# Recognition of a DUF1858 protein by an antibody Fv

The target was the DUF1858 domain-containing protein from Salipaludibacillus.

Target sequence: MKEISLKTSILELCTAHPDLINIMRDIGFVNITKPGMIQSAGRIMTISKGCRAMGFSVEKVSKQLEQQGFKLTD

Starting Fv, with VH and VL each numbered sequentially: VH: QVQLVQSGAEVKKPGASVKVSCKASGYTFTDYWIHWVRQAPGQGLEWMGNIDPKKGETNYAEKFKNRVTMTRDTSISTAYMELSRLRSDDTAVYYCARLTDTGGLGYWGQGTLVTVSS VL: DIVMTQSPLSLPVTPGEPASISCRSSQNTLEVQFFGSNEWYLQKPGQSPQLLIYKNSERASGVPDRFSGSGSGTDFTLKISRVEAEDVGVYYCFQVGGLPKTFGQGTKVEIK

This is the structural model for those sequences.
Amino acid sequence: MKEISLKTSILELCTAHPDLINIMRDIGFVNITKPGMIQSAGRIMTISKGCRAMGFSVEKVSKQLEQQGFKLTD
Amino acid sequence: QVQLVQSGAEVKKPGASVKVSCKASGYTFTDYWIHWVRQAPGQGLEWMGNIDPKKGETNYAEKFKNRVTMTRDTSISTAYMELSRLRSDDTAVYYCARLTDTGGLGYWGQGTLVTVSS
Amino acid sequence: DIVMTQSPLSLPVTPGEPASISCRSSQNTLEVQFFGSNEWYLQKPGQSPQLLIYKNSERASGVPDRFSGSGSGTDFTLKISRVEAEDVGVYYCFQVGGLPKTFGQGTKVEIK
């Protein structure tokens, strides 16, 4: 399992783990694949901000990430 | 089968409080936020806030944040919305709602009419 | 707060004709750009709202393909390719991906 944090920027996460881009889109962060989005807004956005903004349960997102080989450490 | 069943209609006087309940069934209650939306007679939908039943964390629309309290009781899979210092313009149908697994508020309670009159 | 402005607010239609409703967000913050998406709801007379469109353009389960959503960022459109009598009611856009979440004012669709 690759460990990731709710509080790491989307830019850092997707730079370290490019396969997270499509995983996060499928979870419901649909704008992540727009050209330039990760390099601009992704600098300050995080999974935790996304869960709050979208009304996603962190526990449900954690289960979806685990199914794809990622463990949330926080 | 997901269901959200709300408490019955209420009549209140100005200055009172009301507490509307929303009992969830057919799914794991703590996995989904519960949203509260109201609709005054002849008016549009108005988002009031939501609650994460797992942590109890809330977000309130600015208009309501000094008068609304959203809570839950996970042992009976029930969310609550309490609105205090009621005014006549708080007369509305109050709904609870939950996201589908793919997104969007696809599950709605039946609505609770709260009438505030002197 | 984000204001969602719908146009038109009243839309009398003839059955079989197309209809189009627009919705515009008042803000385009980085949070809205990154997380924001639009949803469309129909409230038929006497009923709770029902979800039509989520993620800007995805039809909810059971929604006929005459309904389509489009747009991104701050401008969103709902189209009904051929209005049917059962489509009457009030249509609301709803911006998710920011706080507080907000509905548009509603567009009343009715048969003329």
């Amino acid at each position: 399992m690759k460990e990731i944090s709710l509080k790491t920027s989307i830019l850092e996460l997707c730079t370290a783990h490019p396969d997270l881009i499509n995983i996060m889109r499928d979870i419901g962060f649909v704008n992540i694949t727009k050209p330039g989005m990760i390099q601009s807004a992704g600098r300050i956005m995080t999974i935790s901000k996304g869960c709050r903004a979208m009304g996603f349960s962190v526990e449900k997102v954690s289960k979806q990430l685990e199914q794809q080989g990622f463990k949330l450490t926080d | 089968q997901v269901q959200l069943v709300q408490s019955g209609a209420e009549v209140k006087k100005p200055g009172a409080s009301v507490k509307v309940s929303c009992k969830a069934s057919g799914y794991t209650f703590t996995d989904y936020w519960i949203h509260w939306v109201r609709q005054a007679p002849g008016q549009g939908l108005e988002w009031m806030g939501n609650i994460d039943p797992k942590k109890g964390e809330t977000n309130y629309a600015e208009k309501f944040k000094n008068r609304v309290t959203m809570t839950r009781d996970t042992s009976i899979s029930t969310a609550y919305m309490e609105l205090s210092r009621l005014r006549s313009d708080d007369t509305a149908v109050y709904y609870c709602a939950r996201l589908t697994d793919t997104g969007g508020l696809g599950y709605w309670g039946q609505g609770t009419l709260v009438t505030v009159s002197s | 707060d984000i204001v969602m402005t719908q146009s038109p607010l009243s839309l009398p239609v003839t059955p079989g004709e197309p209809a189009s409703i627009s919705c515009r967000s008042s803000q385009n913050t980085l949070e809205v750009q990154f997380f924001g998406s639009n949803e469309w709801y129909l409230q038929k007379p006497g009923q709770s709202p029902q979800l039509l469109i989520y993620k800007n353009s995805e039809r909810a389960s059971g929604v006929p393909d005459r309904f389509s959503g489009s747009g991104s960022g701050t401008d969103f459109t709902l189209k009904i390719s051929r209005v049917e009598a059962e489509d009457v009611g009030v249509y609301y856009c709803f911006q998710v991906g920011g706080l507080p979440k907000t509905f548009g004012q509603g567009t009343k669709v009715e048969i003329k």

All structures and binding outcomes described here were computed predictions, not measurements.

## VH CDR1 and VL CDR1

The first step made the replacement D31E in VH, where Asp31 formed a salt bridge with target Lys63 but lay near the like charge of target Glu59. The variant was predicted to bind about as well as the starting design, which was retained. VH Glu31 kept both charged neighbours and added a hydrogen bond from its backbone to target Ser57, while VL Phe35 lost contact with target Ala53. Lengthening the acid apparently left the balance of charges intact.

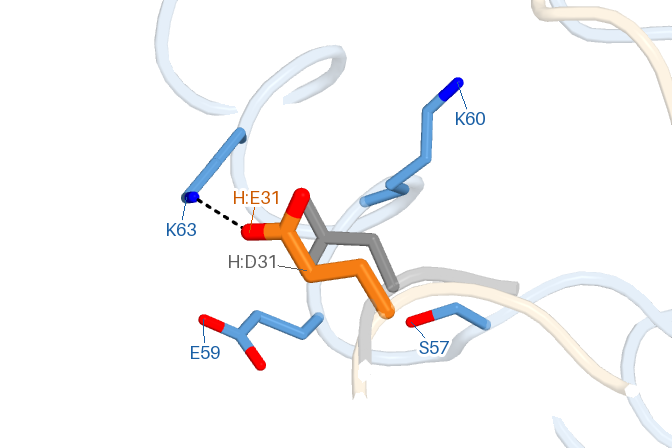
VH D31E beside target Ser57, Glu59, Lys60 and Lys63, with the old side chain gray, the new one orange and target residues blue. Dashes in these pictures mark polar contacts in a single prediction; the discussion ignores those that don't recur across predictions.

Next came L30I in VL, at a leucine resting against target Ala41. Predicted binding was worse, and leucine stayed. No reliable pose emerged, so it is only a guess that branching nearer the backbone suited this surface poorly.

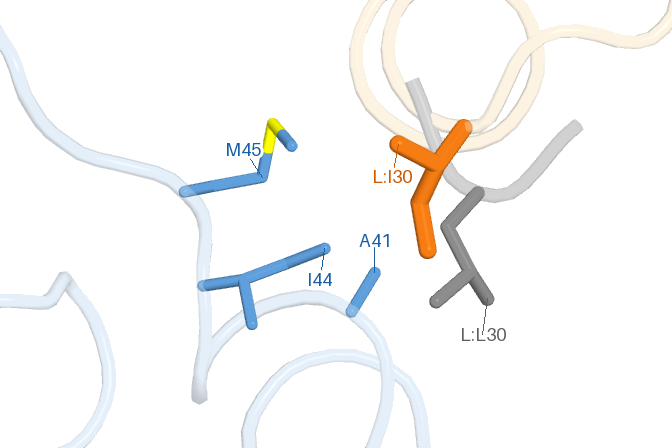
VL L30I near target Ala41, Ile44 and Met45.

The third step combined VH D31Y and L99N with VL F34P. VH Asp31 paired with target Lys63, VH Leu99 leaned on target Phe56, and VL Phe34 covered target Ile10, Ile32, Met37, Ala41, Gly42 and Met45. This design was predicted to bind worse and was dropped. In a shifted pose, the tyrosine lay along target Glu59 and Lys60, the asparagine only grazed target Met54 and Gly55, and the proline fell short of target Ile10, Ile32 and Gly42. Reduced nonpolar contact was a plausible cause, though no replacement was tested alone.

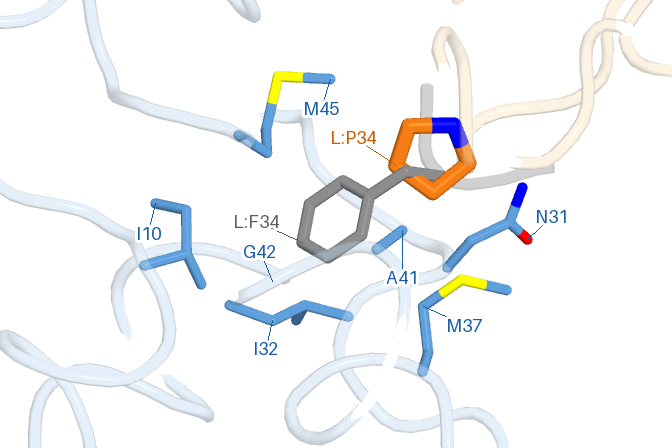
VL F34P among target Ile10, Asn31, Ile32, Met37, Ala41, Gly42 and Met45.

## Around target Arg52, Ala53 and Glu59

VL F35E and K101R were tried together. Phe35 nestled among target Phe29, Met45, Lys49, Gly50 and Ala53, and Lys101 hydrogen-bonded to the backbone of that alanine. The pair was predicted to bind far worse than the starting design and gave no dependable pose. Putting a carboxylate in largely nonpolar surroundings was probably costly, although the arginine may have contributed.

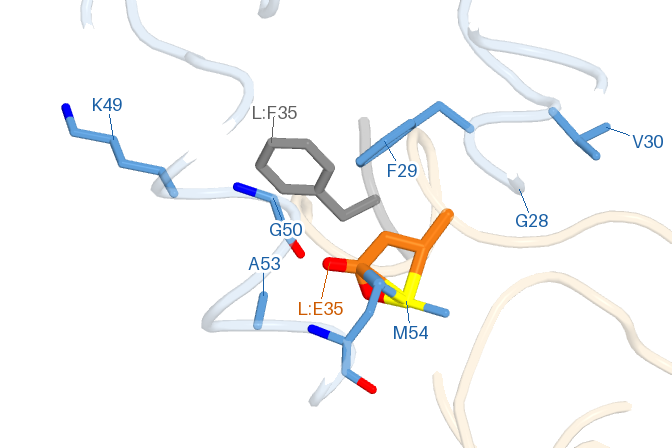
VL F35E with target Phe29, Lys49, Gly50, Ala53 and Met54.

Another step joined VH E57Q to VL E31Y and K101L. VH Glu57 brushed target Arg52, VL Glu31 brushed target Met45 and Ala53, and VL Lys101 bonded to the target backbone at Ala53. Far worse binding was predicted, and the set was discarded. The complex could not be placed with confidence. A leucine side chain cannot supply the lysine's hydrogen bond, but its share of the loss remained unknown.

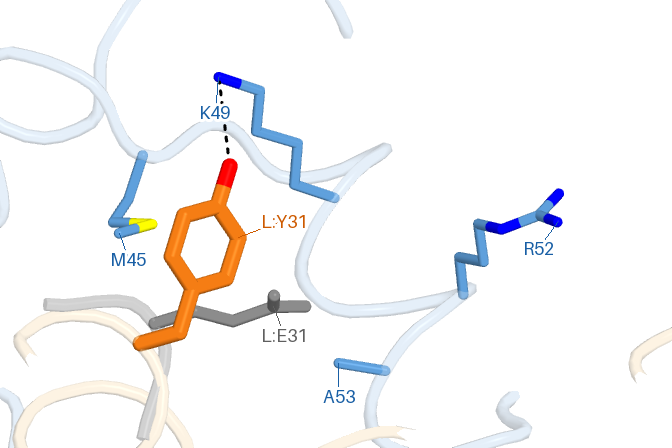
VL E31Y near target Met45, Lys49, Arg52 and Ala53.

The single replacement K54E in VH reversed the charge of a lysine that formed a salt bridge with target Glu59. It was predicted to bind worse, leaving the starting Fv as the best design so far. Although the pose was uncertain, exchanging an attraction for a repulsion offered a likely explanation.

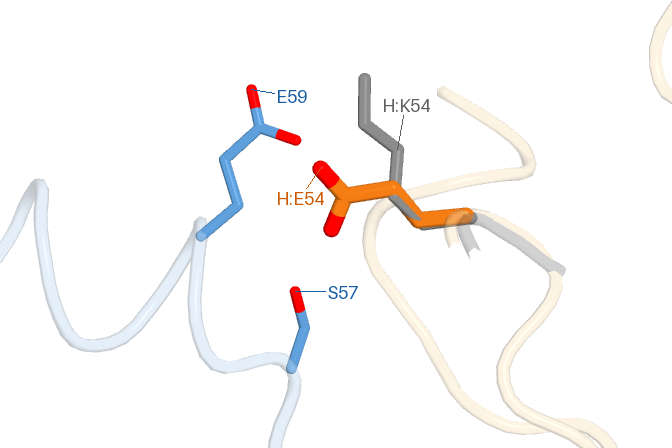
VH K54E beside target Ser57 and Glu59.

## The CDR3 loops and their neighbours

In VL, G36Q and L99Q replaced a glycine whose backbone bonded to target Asn31 and a leucine lying against target Arg52. The prediction was for worse binding, and neither was kept. With no trustworthy pose, the cause stayed open: CDR1 may have needed glycine's conformational freedom, or the arginine's aliphatic stem may have preferred a nonpolar partner.

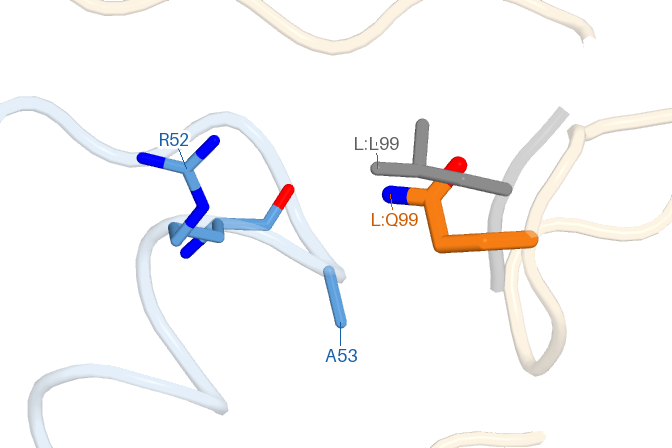
VL L99Q next to target Arg52 and Ala53.

The eighth step introduced VH T100I with VL E58D and P100T, at positions that made no consistent contact with the target. The variant was predicted to bind better and became the best design so far. The new residues also lacked steady contacts, but VH CDR2 engaged more closely: its Lys54 settled against target Glu59, its Glu57 lay along target Arg52, and the backbone of its Thr58 bonded to that arginine. VL Gln33 lost contact with target Met37. The benefit was presumably indirect, perhaps through loop shape, and could not be assigned to one replacement.

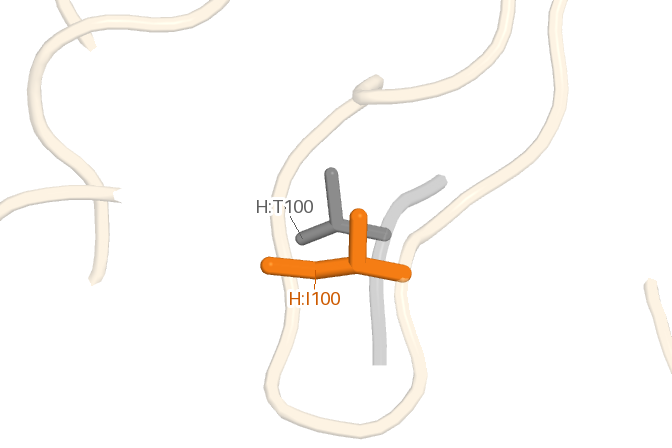
VH T100I, with no target residue near enough to be drawn.

On this new background, VH K54S shortened the lysine that lay against target Glu59. Binding was predicted to be worse, so lysine remained. Serine still touched the glutamate; elsewhere, VH Thr30 gained a hydrogen bond to target Ser57 and VL Lys55 lost one to target Asp26. Taken with K54E, this suggested that the site favored a positive charge, and that contact alone was not enough.

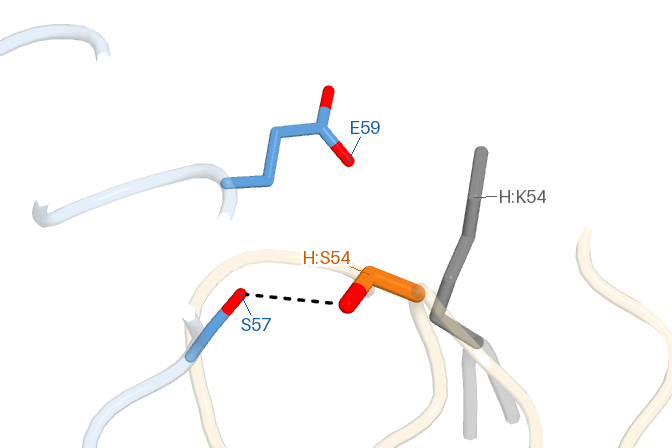
VH K54S beside target Ser57 and Glu59.

VH L99R then replaced the leucine resting on target Phe56. This design was predicted to bind better, and the arginine was carried forward. It preserved the contact with the ring and added a hydrogen bond to the backbone of target Met54. VH Thr102 also gained a bond to the backbone of target Ile27, and VH Asp31 switched its salt bridge from target Lys63 to Lys60. Arginine probably suited the site because its long stem could pack while its tip reached a carbonyl, a combination the shorter asparagine had not provided.

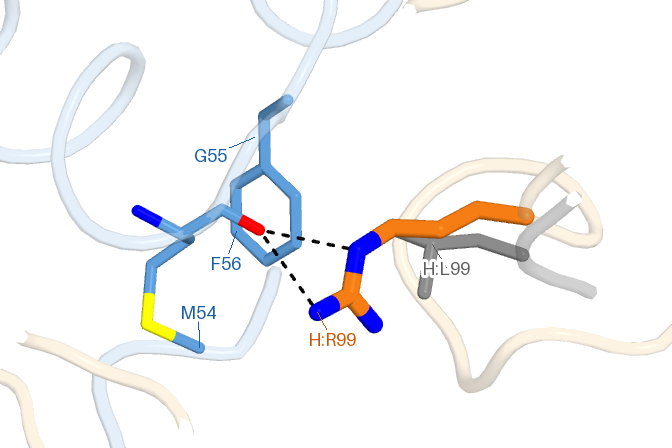
VH L99R with target Met54, Gly55 and Phe56.

The next replacement, G97M in VL, fell on a glycine that only skimmed target Ala53 and Met54. It was predicted to bind far worse than the best design so far and was rejected. Methionine pressed against target Ala53, while VH Asp31 lost its contacts with target Ser57 and Lys60. Added bulk at a close approach to the helix may have displaced the Fv.

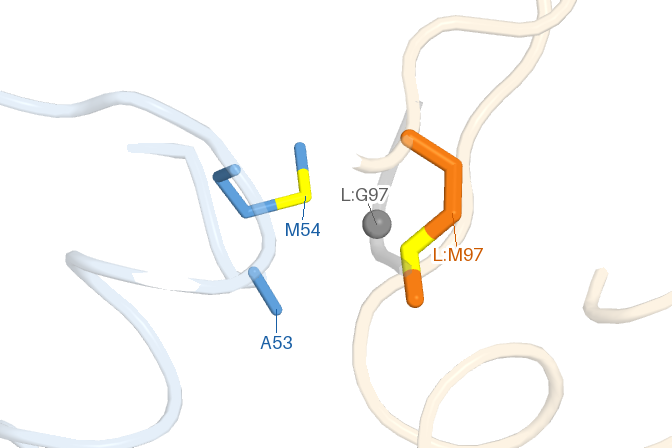
VL G97M against target Ala53 and Met54.

## The nonpolar patch and the charged rim

VL F34M and K55G were made in one step. Phe34 covered target Ile10, Met37, Ala41, Gly42 and Met45, while Lys55 bonded to the backbone of target Asp26 and Ile27 and lay across target Gly28 and Val30. Predicted binding was far worse, and both original residues stayed. Methionine retained most of the ring's contacts, but glycine made only a glancing contact with target Val30, and the VH salt bridges to target Glu59 and Lys60 disappeared. The contacts pointed toward the missing lysine, without isolating its effect.

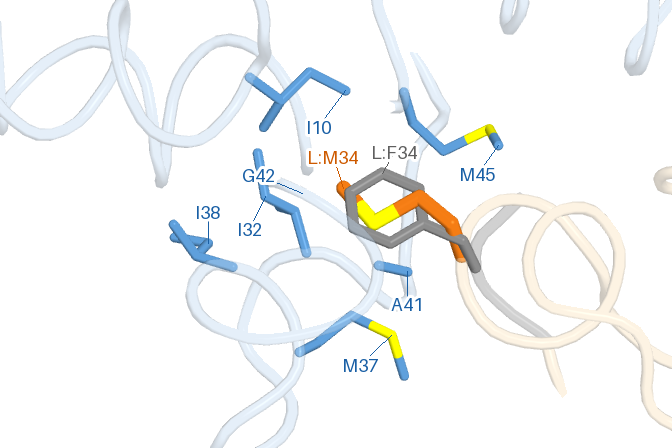
VL F34M among target Ile10, Ile32, Met37, Ala41 and Met45.

VL V32P, F34Y and F35V followed. The original valine scarcely reached target Asn31, whereas the two phenylalanines shared the patch around target Ile10 and Met45. The variant was predicted to bind far worse and was set aside, with no credible pose to inspect. A constrained backbone, a hydroxyl in a nonpolar site and the loss of a ring could each have played a part.

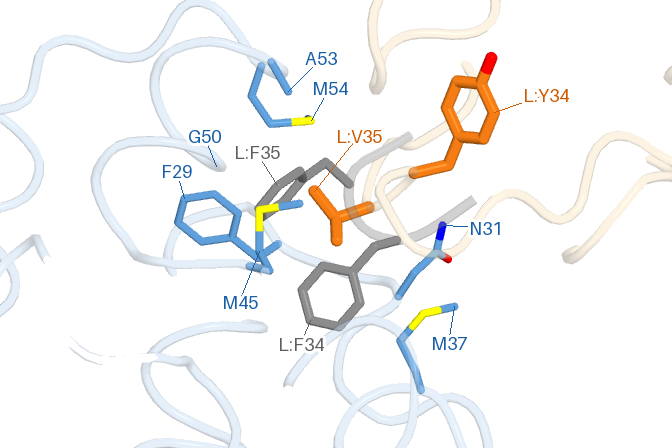
VL F35V and F34Y with target Phe29, Asn31, Met37, Met45 and Ala53.

In VH CDR1, Y32V and H35E replaced a tyrosine lying on target Lys60 and a histidine just touching target Gly55. Better binding was predicted, making this the best design so far. Both new residues touched the target only lightly. However, VH Asp101 took over the salt bridge to target Lys60 from VH Asp31, which now rested on target Glu59, and the backbone of VL Phe34 regained its bond to target Asn31. The smaller valine may have let the target lysine reposition, or the glutamate may have steadied nearby loops; the step did not distinguish these possibilities.

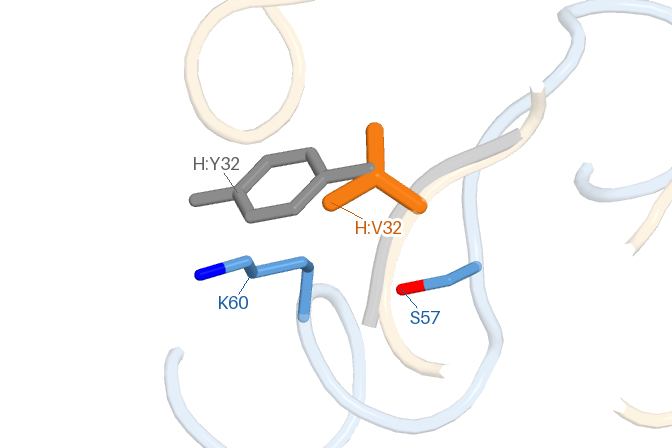
VH Y32V near target Ser57 and Lys60.

VH N50L and T102I were then combined with VL F35V. VH Asn50 grazed target Gly55, and VH Thr102 touched target Ile27 and Phe56 while hydrogen-bonding to target Gln64 and the Ile27 backbone. VL Phe35 filled the site lined by target Ile10, Phe29, Met45, Lys49, Gly50 and Ala53. The design was predicted to bind far worse and was not kept. Leucine found no lasting contact, isoleucine kept the packing without the hydrogen bonds, and valine reached only target Ala53 and Met54. VH Arg99 also lost its bond to target Met54. An underfilled site and lost polar contacts probably both mattered.

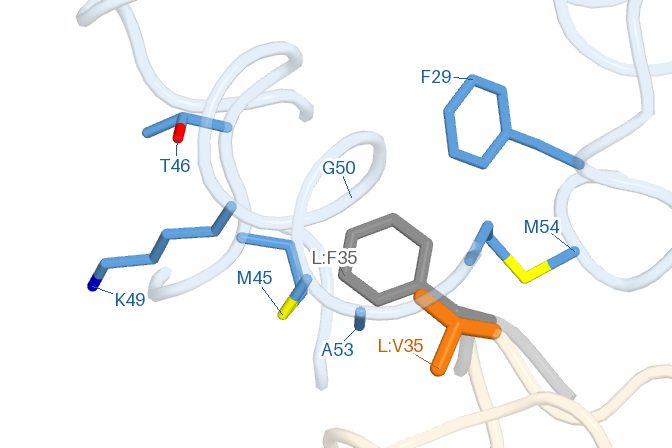
VL F35V with target Phe29, Met45, Lys49, Gly50, Ala53 and Met54.

## The interface as a whole

The best design overall carried VH Y32V, H35E, L99R and T100I with VL E58D and P100T. It was predicted to bind far better than the starting Fv, through a confidently modelled interface.

Final sequences: VH: QVQLVQSGAEVKKPGASVKVSCKASGYTFTDVWIEWVRQAPGQGLEWMGNIDPKKGETNYAEKFKNRVTMTRDTSISTAYMELSRLRSDDTAVYYCARRIDTGGLGYWGQGTLVTVSS VL: DIVMTQSPLSLPVTPGEPASISCRSSQNTLEVQFFGSNEWYLQKPGQSPQLLIYKNSDRASGVPDRFSGSGSGTDFTLKISRVEAEDVGVYYCFQVGGLTKTFGQGTKVEIK

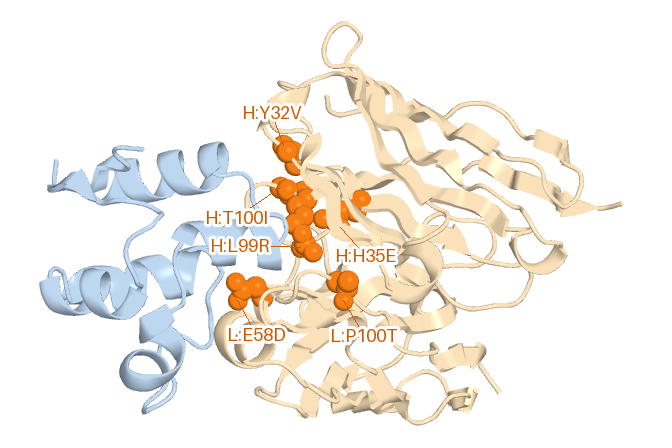
The final complex, with the target pale blue, the binder pale orange and side chains that differ from the start as orange spheres.

The predictions favored large nonpolar side chains over the patch around target Ile10, Phe29, Met37 and Met45. VL Phe34 and Phe35 supplied them, flanked by VL Leu30, while the loop's backbone bonded to target Asn31. Every variant that altered either ring fared worse, though always alongside other replacements.

They also favored hydrogen-bond donors that reached exposed target backbone: VH Arg99 to Met54, VH Thr102 to Ile27, VL Lys55 to Asp26 and Ile27, and VL Lys101 to Ala53. Of these, only the arginine's benefit was shown by a single replacement. Complementary charges completed the interface, with VH Lys54 facing target Glu59, VH Glu57 facing target Arg52 and VH Asp101 facing target Lys60.

The changes to avoid, by these predictions, were bulk at VL Gly97, isoleucine at VL Leu30, loss of the positive charge at VH Lys54 and, less directly, disturbance of the paired rings or the backbone-binding donors. Predicted gains came from leaving those features in place, adding a hydrogen bond without giving up packing, and varying residues at the margins of the contact surface.